Antibody mutations against a CBS domain-containing protein

The target, a CBS domain-containing protein from Betaproteobacteria: MLPGTSRRTRPDPRGAAATFPPSLFPDSRRIMKPDADNLCRSVMSQPPVVLKPTDPLLAALQAMVHHRLPALPVAEDDGHYVGMLPRSRLIALAMPRVLRLEDAQHPLSRLQGSFMQDTLANLQERIDAVADDPVSRHIDPEVPVIGPDSTLMNAMLYLHRQRNILPVVEHRQLIGIVSVWDVLARLGRMR

The starting antibody Fv, its heavy and light chains each numbered sequentially: VH: EVQLVQSGAEVKKPGSSVKVSCKASGYNIAYHLTHWVRQAPGQSLEWIGYIILAADKTDYNQKFKNRATLTVDNPTNTAYMELSSLRSEDTAFYYCVNTQAHFHYWGQGTLVTVSS VL: DIQLTQSPSTLSASVGDRVTITCRASESISEEQEFGLTWFQQKPGKAPKLLMYAVSILASGVPSRFSGSGSGTEFTLTISSLQPDDFATYYCQQRQNYKLSFGQGTKVEVK

Structure prediction before any mutation:
Amino acid sequence: MLPGTSRRTRPDPRGAAATFPPSLFPDSRRIMKPDADNLCRSVMSQPPVVLKPTDPLLAALQAMVHHRLPALPVAEDDGHYVGMLPRSRLIALAMPRVLRLEDAQHPLSRLQGSFMQDTLANLQERIDAVADDPVSRHIDPEVPVIGPDSTLMNAMLYLHRQRNILPVVEHRQLIGIVSVWDVLARLGRMR
Amino acid sequence: EVQLVQSGAEVKKPGSSVKVSCKASGYNIAYHLTHWVRQAPGQSLEWIGYIILAADKTDYNQKFKNRATLTVDNPTNTAYMELSSLRSEDTAFYYCVNTQAHFHYWGQGTLVTVSS
Amino acid sequence: DIQLTQSPSTLSASVGDRVTITCRASESISEEQEFGLTWFQQKPGKAPKLLMYAVSILASGVPSRFSGSGSGTEFTLTISSLQPDDFATYYCQQRQNYKLSFGQGTKVEVK
């Protein structure tokens, strides 16, 4: 069978006969040192923009659209973390005020009819009404945060469940973010 | 470093009111949730309500809605909990709690004793 | 609002024992709401101390002998090998829409 080919029948430690990916043999695969490669500090990135609590909401909307981000971090000038402004908050603000109430038991029963015909002009009007609000009125301070020395697995549990960007916070300072893309980029670079 | 320092123990008569203070240091209290929680001697923790001044949001446990008032004084970085129409069953340790996502910082507690 | 019930209320154990504490919710907690499922440790005369959040994530400085698990209506805190510092009262907490609910507590005491 294989004697008729130019391949040797015995694979090398990293894989079979030159055509194999990195070795199928367990003892030739290198496991990255856990502390170096399994911590959030290893994969975190810098957010392209950090909002101030006093920034106008319109500026935050424009930054979010420009950077195509699902949320933006909010911090004071000295780096103290305040919260996240998610895009879902901006969408909620364009919706009728009754849908923004915490009691959502019967949202559709309250809005049957007229609001389903809203146009972009109606939505714009509601955004215009809050455009000058400080970002701090609309943050979600309860978005999960993670520390730089937390494991990647802890971060992945949050990202899997919420599909959001995670702020990385140490001593109440915003020091970075971890997104699904930060994790996937490391997996796509496997050595 | 984050620190929450509460006012001292108080002895009150039934029917009166108490106002407990919680001074924050190391962060701006206006931008964060401040919860109030109490614990009667030998009993479990009981949530009273929360306030976040910057978002203009305050809400209460239904049990305390008509008696508790939560405020924040931004210039002094201090939160307050006022409980009116005190009864003997209001005797408890009262805690302020700052939360930031899943992180919780507790004040040292304030013993309020209600007795005639 | 969600009610939390802990069991047992009191647990006698020796150093080295494996200890398991259960927290049961009156309603199923969805995967999204699990991020608010938290455990605290409280010693006499002290404020509660954060032990674990999001069901299973240890707070900073908490030893690895502590672990958490669960979903739906049942969540557990486990201490794999009890140490002298672990004799305390343990509380579970659920946070939903910023509102807090606490279990009644489980006191772990010396046998």

Every structure and binding outcome here comes from computation rather than measurement.

1. We begin with heavy His102→Gln, in CDR-H3, where the histidine rests against target Pro144 and Tyr158. With this mutation, the binder is expected to bind more tightly. The glutamine hydrogen-bonds to the backbone of target Val145, so its flexible amide probably suits this exposed main chain better than a ring does. This becomes our working design.

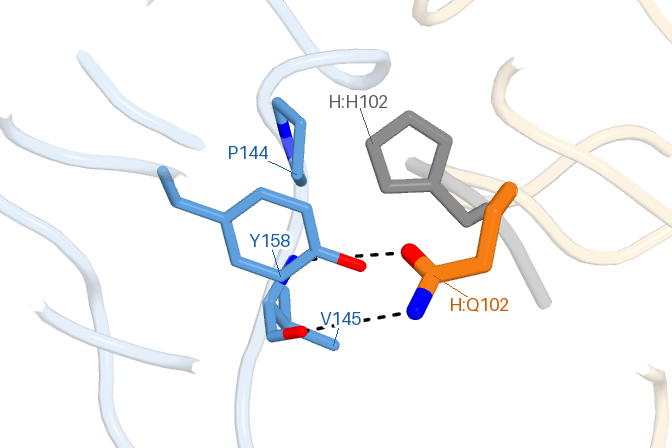
Heavy His102→Gln beside target Pro144, Val145 and Tyr158, with the old side chain gray, the new one orange and target residues blue. These views use one predicted model apiece and draw its polar contacts as dashes; a bond that most other predictions lack is treated as absent in the text.

2. Next is heavy Leu33→Phe/heavy Ala101→Leu/light Glu32→Asp. Leu33 touches target Pro141 and Glu142, and Glu32 makes a backbone hydrogen bond to target Gln162. Ala101 bonds backbone to backbone with target Pro141 and lies against Pro144 and Val145. Placed in the working design, these mutations shift predicted binding sharply for the worse. No reliable complex emerges. Leucine may crowd the close approach at heavy 101, but we cannot single it out.

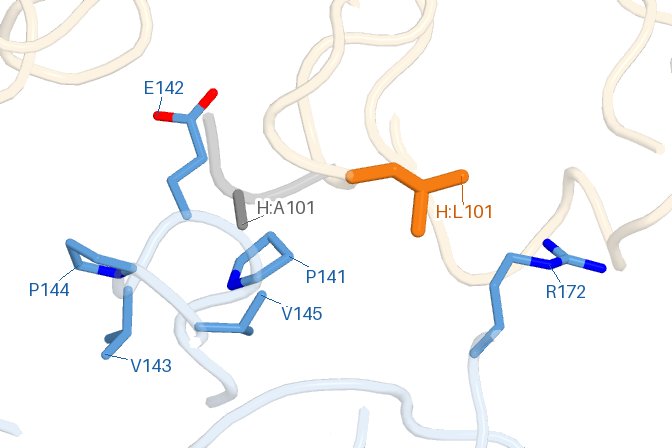
Heavy Ala101→Leu, overlaid on the earlier pose, with target Pro141 through Val145 and Arg172.

3. Now to CDR-H2, with heavy Ala54→Tyr/Ala55→Asp. Ala54 grazes target Ser136 and Arg137, while Ala55 sits against Arg137. The computed verdict is a large loss. Aspartate beside arginine sounds attractive, but the model finds no convincing placement for the antibody. The tyrosine's bulk could be responsible, as could the new charge.

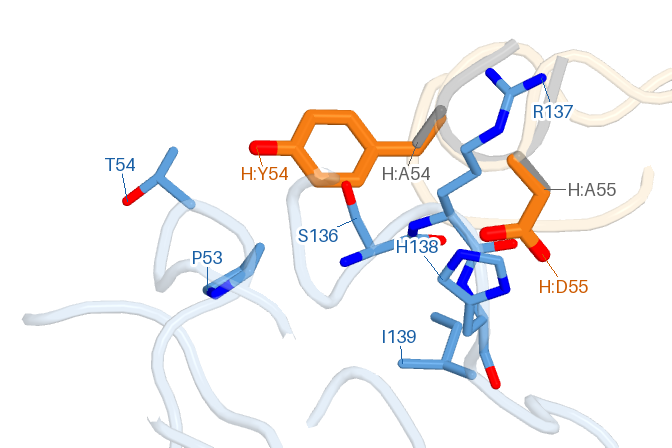
Heavy Ala54→Tyr/Ala55→Asp, overlaid on the earlier pose, near target Ser136, Arg137 and Ile139.

4. Consider heavy Tyr31→Glu/light Phe35→Tyr. The CDR-H1 tyrosine spans target Pro53, Glu76, Val82 and Ser136, and the CDR-L1 phenylalanine meets target Pro144, Tyr158 and Gln162. The pair leaves us with a much weaker predicted binder, whose position on the target is uncertain. Trading a broad ring for an acid near target Glu76 is a plausible cause, though the added light-chain hydroxyl may matter too.

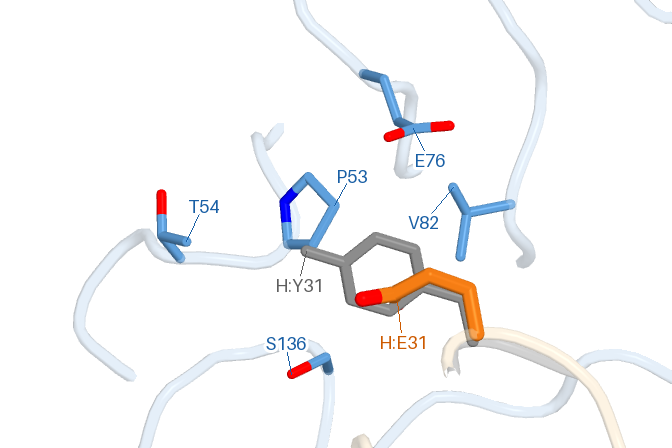
Heavy Tyr31→Glu, overlaid on the earlier pose, among target Pro53, Glu76, Val82 and Ser136.

5. In heavy Ala55→Gly/light Arg95→Ala, the alanine contacts target Arg137, and the CDR-L3 arginine forms a salt bridge with target Glu142. These mutations may render the binder far less potent than the working design. There is no trustworthy structure to inspect. Both strip away side-chain atoms, so lost packing and lost charge pairing are equally open explanations.

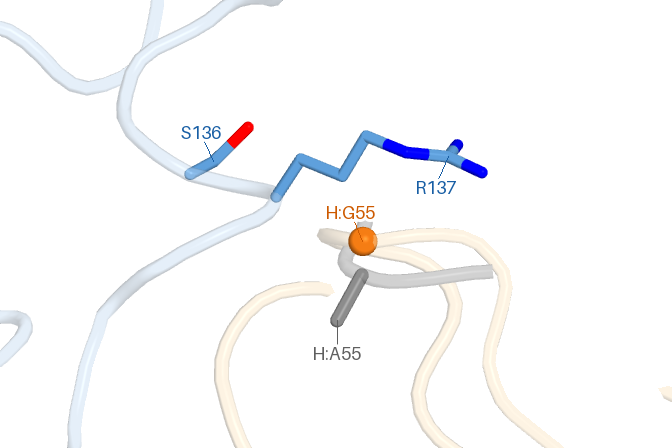
Heavy Ala55→Gly, overlaid on the earlier pose, beside target Ser136 and Arg137.

6. Now take heavy Asn28→Arg/Gln100→Ile/Ala101→Ser. Asn28 only brushes target Glu76, and Gln100 brushes target Pro141 and Arg172. Ala101 has its backbone bond to target Pro141 and its contacts with Pro144 and Val145. The short version: likely better binding.

Arg28 leans on target Glu76 and hydrogen-bonds to it through its own backbone. Ile100 settles against target Tyr81 and Arg172, and Ser101 bonds to the backbone of target Val143. Heavy Tyr27 also gains contact with target His80 and a hydrogen bond to Arg172. Fuller packing and a small hydroxyl able to reach the main chain could both help. All three mutations enter the working design together.

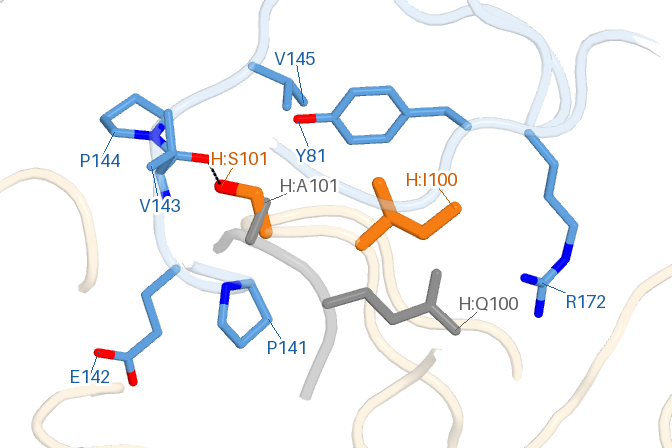
Heavy Gln100→Ile/Ala101→Ser with target Tyr81, Pro141 through Val145, and Arg172.

7. Heavy Ile100→Asp changes just the residue lying against target Tyr81 and Arg172. With it, the binder is expected to bind much less tightly. The antibody shifts, the aspartate only skims target Pro141, and heavy Tyr27 and Arg28 lose their hydrogen bonds. Despite the nearby arginine, this spot seems to favor nonpolar packing over a short acid.

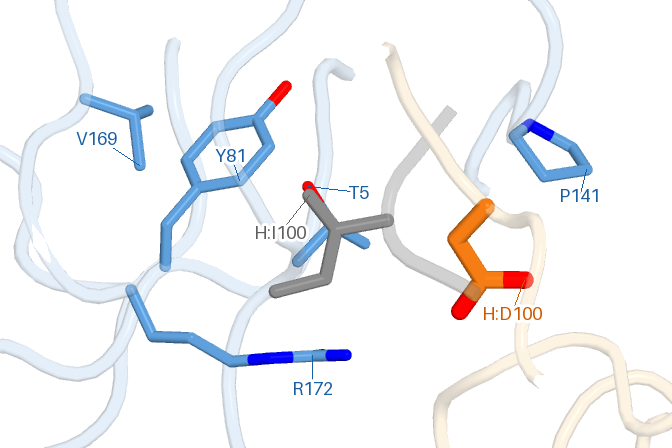
Heavy Ile100→Asp with target Tyr81, Pro141, Val169 and Arg172.

8. Staying in CDR-H3, heavy Phe103→Arg replaces a ring that touches target Val145. In the working design, it moves predicted binding strongly in the unfavorable direction, and no dependable binding geometry remains. A charged side chain is probably a poor neighbor for the valine, and the ring may also support the loop's shape.

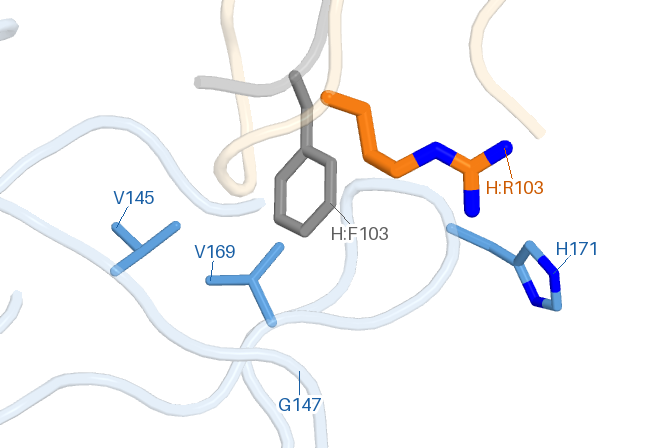
Heavy Phe103→Arg, overlaid on the earlier pose, near target Val145, Val169 and His171.

9. Next comes heavy Tyr27→Asp/Gln102→Leu. Tyr27 contacts target His80 and Arg172, hydrogen-bonding to the latter, while Gln102 touches target Val145 and bonds to its backbone. The prediction comes back as a large loss. Asp27 does form a salt bridge with target Arg172, but the ring's packing is gone. Leu102, which has no amide to offer, merely grazes target Tyr158. One new charge pair apparently cannot pay for these changes.

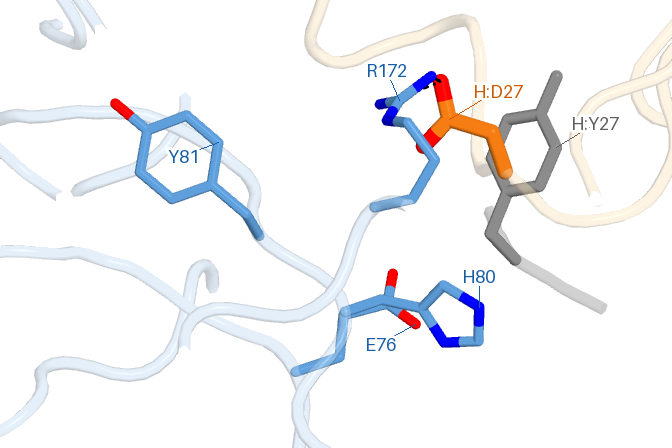
Heavy Tyr27→Asp with target Glu76, His80, Tyr81 and Arg172.

10. In heavy Ala55→Phe/Ser101→Lys, the alanine is now only lightly in touch with target Ser136 and Arg137. The serine bonds to the backbone of target Val143 and contacts Val145. This variant is predicted to be a far weaker binder, with no credible docked structure. As with leucine earlier, a larger residue at heavy 101 may not fit, although neither was tried alone.

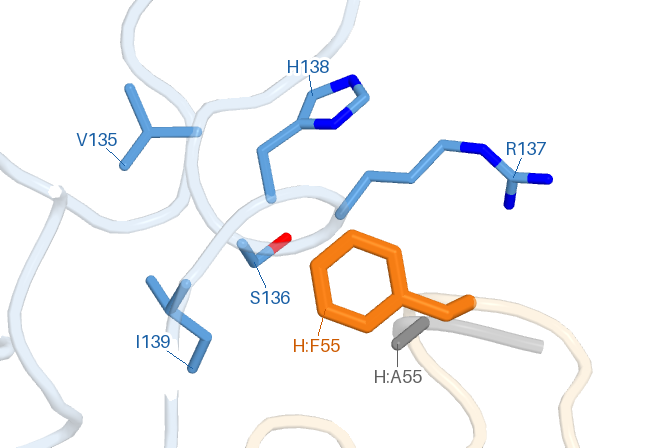
Heavy Ala55→Phe, overlaid on the earlier pose, beside target Val135 through Ile139.

11. We turn to heavy Ala55→Gln/light Phe35→Ile. The alanine again skims target Ser136 and Arg137, and the phenylalanine rests on target Pro144 and Tyr158. Relative to the working design, the pair may make the binder more potent.

Gln55 lies along target Arg137 and hydrogen-bonds to the backbone of Ile139, while neighboring heavy Asp56 regains a salt bridge with Arg137. Light Ile35 keeps both of the ring's contacts. The glutamine's reach and amide offer a likely explanation, but the isoleucine may contribute. We carry both forward.

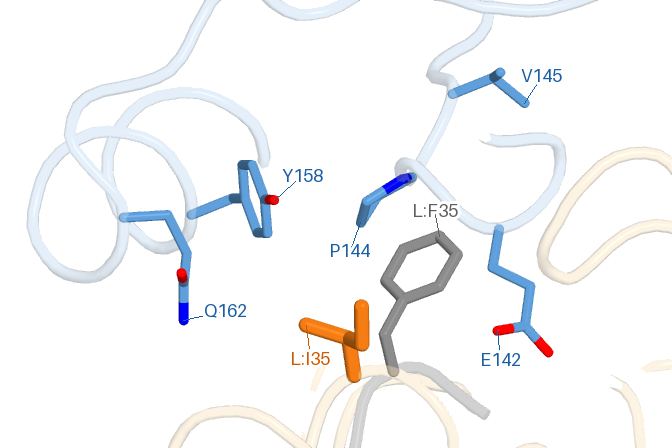
Light Phe35→Ile with target Glu142, Pro144, Val145, Tyr158 and Gln162.

12. Consider heavy Tyr27→Leu/Gln55→Gly/Tyr105→Leu. Both tyrosines contact target Arg172, with Tyr27 also bonding to it and touching His80. Gln55 holds target Arg137 and the Ile139 backbone. In short, binding is likely much worse. The leucines hardly reach Arg172, and the glycine keeps only a glancing contact with target Ser136 and Arg137. Aromatic rings may suit arginine's flat, charged group better than leucine does, though the lost glutamine bond clouds the comparison.

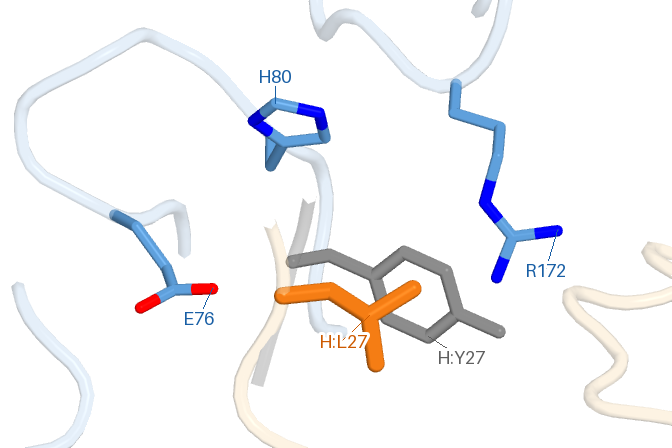
Heavy Tyr27→Leu with target Glu76, His80 and Arg172.

13. Heavy Tyr27→Arg/Tyr31→Gln/Tyr105→Leu replaces the two tyrosines at target Arg172 and the one spanning target Pro53, Glu76, Val82 and Ser136. With these mutations, the binder is expected to bind less tightly. Arg27 puts a positive charge beside target Arg172, Gln31 retains only target Pro53, and Leu105 makes little contact. Repulsion and thinner packing probably both count, though the contacts do not explain why this loss is smaller than the previous one.

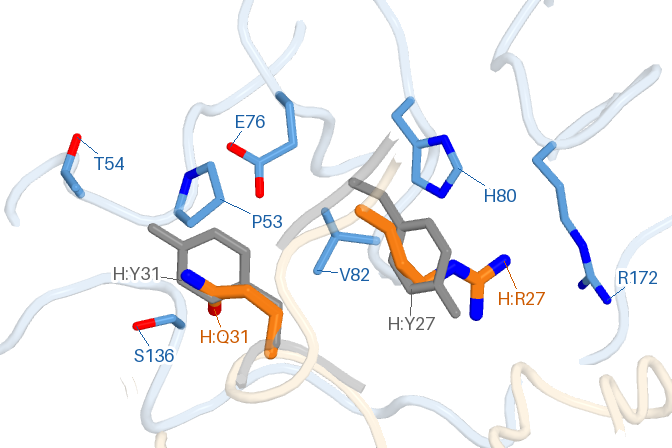
Heavy Tyr27→Arg/Tyr31→Gln with target Pro53, Glu76, His80, Val82, Ser136 and Arg172.

14. Now for heavy Gly26→Pro/His32→Phe, in CDR-H1. The glycine sits at the fringe of target Asp78 and His80, and the histidine at the fringe of target His80, Tyr81 and Val82. Added to the working design, the pair shifts predicted binding unfavorably. Pro26 reaches target Arg172 and Phe32 meets target Val82, but heavy Tyr27 loses target His80 and heavy Arg28 lets go of target Glu76. The new contacts may come at the cost of the loop's fit.

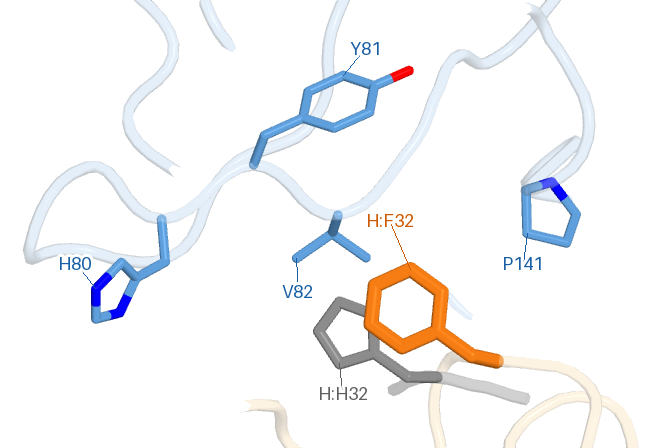
Heavy His32→Phe with target His80, Tyr81, Val82 and Pro141.

15. In heavy Gly26→Ala/Leu33→Pro/Tyr105→Asn, the glycine grazes target Asp78 and His80, the leucine touches target Pro141, and the tyrosine rests on target Arg172. The modelled verdict is a loss. Ala26 gains a backbone hydrogen bond to target His80, and Pro33 keeps the Pro141 contact. However, Asn105 scarcely meets Arg172, and heavy Tyr27 and Arg28 lose their hydrogen bonds. A disturbed CDR-H1 and the missing ring are both plausible causes.

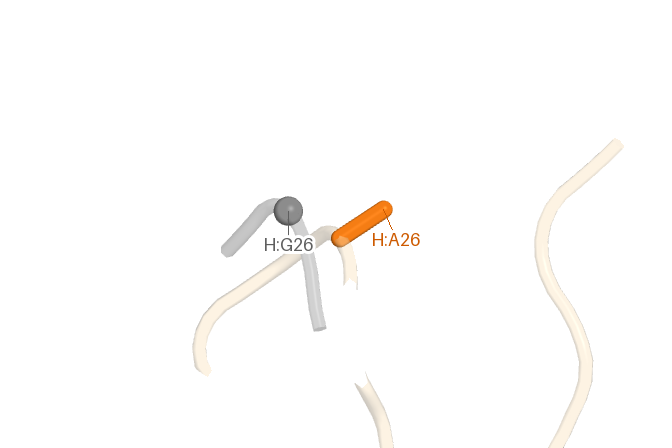
Heavy Gly26→Ala, with no target residue close enough to be drawn.

The best design overall is variant 11, carrying heavy Asn28→Arg/Ala55→Gln/Gln100→Ile/Ala101→Ser/His102→Gln and light Phe35→Ile. It is predicted to bind far better than the starting antibody, with a confidently modelled interface.

Its sequence: VH: EVQLVQSGAEVKKPGSSVKVSCKASGYRIAYHLTHWVRQAPGQSLEWIGYIILAQDKTDYNQKFKNRATLTVDNPTNTAYMELSSLRSEDTAFYYCVNTISQFHYWGQGTLVTVSS VL: DIQLTQSPSTLSASVGDRVTITCRASESISEEQEIGLTWFQQKPGKAPKLLMYAVSILASGVPSRFSGSGSGTEFTLTISSLQPDDFATYYCQQRQNYKLSFGQGTKVEVK

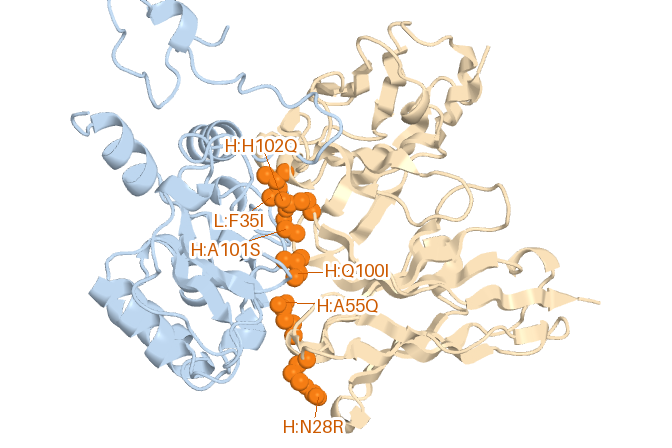
The final complex, with the target pale blue, the binder pale orange and side chains that differ from the start as orange spheres.

So what does this target want? Along target Pro141 to Val145, the predictions favor side chains that hydrogen-bond to the main chain: a small serine at heavy 101 and a glutamine at heavy 102. Nonpolar heavy Ile100 and Phe103 flank them. Around target Arg172, they favor tyrosines at heavy 27 and 105, with heavy Arg28 and Tyr31 covering the patch around target Glu76. Heavy Gln55 and Asp56 engage target Arg137, while light Ile35 covers target Pro144 and Tyr158, and light Glu34 pairs with target Arg161.

The predictions argue most directly against aspartate at heavy 100 and arginine at heavy 103. More tentatively, because those mutations came in groups, they disfavor bulk at heavy 101, replacing the three tyrosines, and giving up heavy Gly26. In these models, a new contact is not enough when the neighboring ones are lost.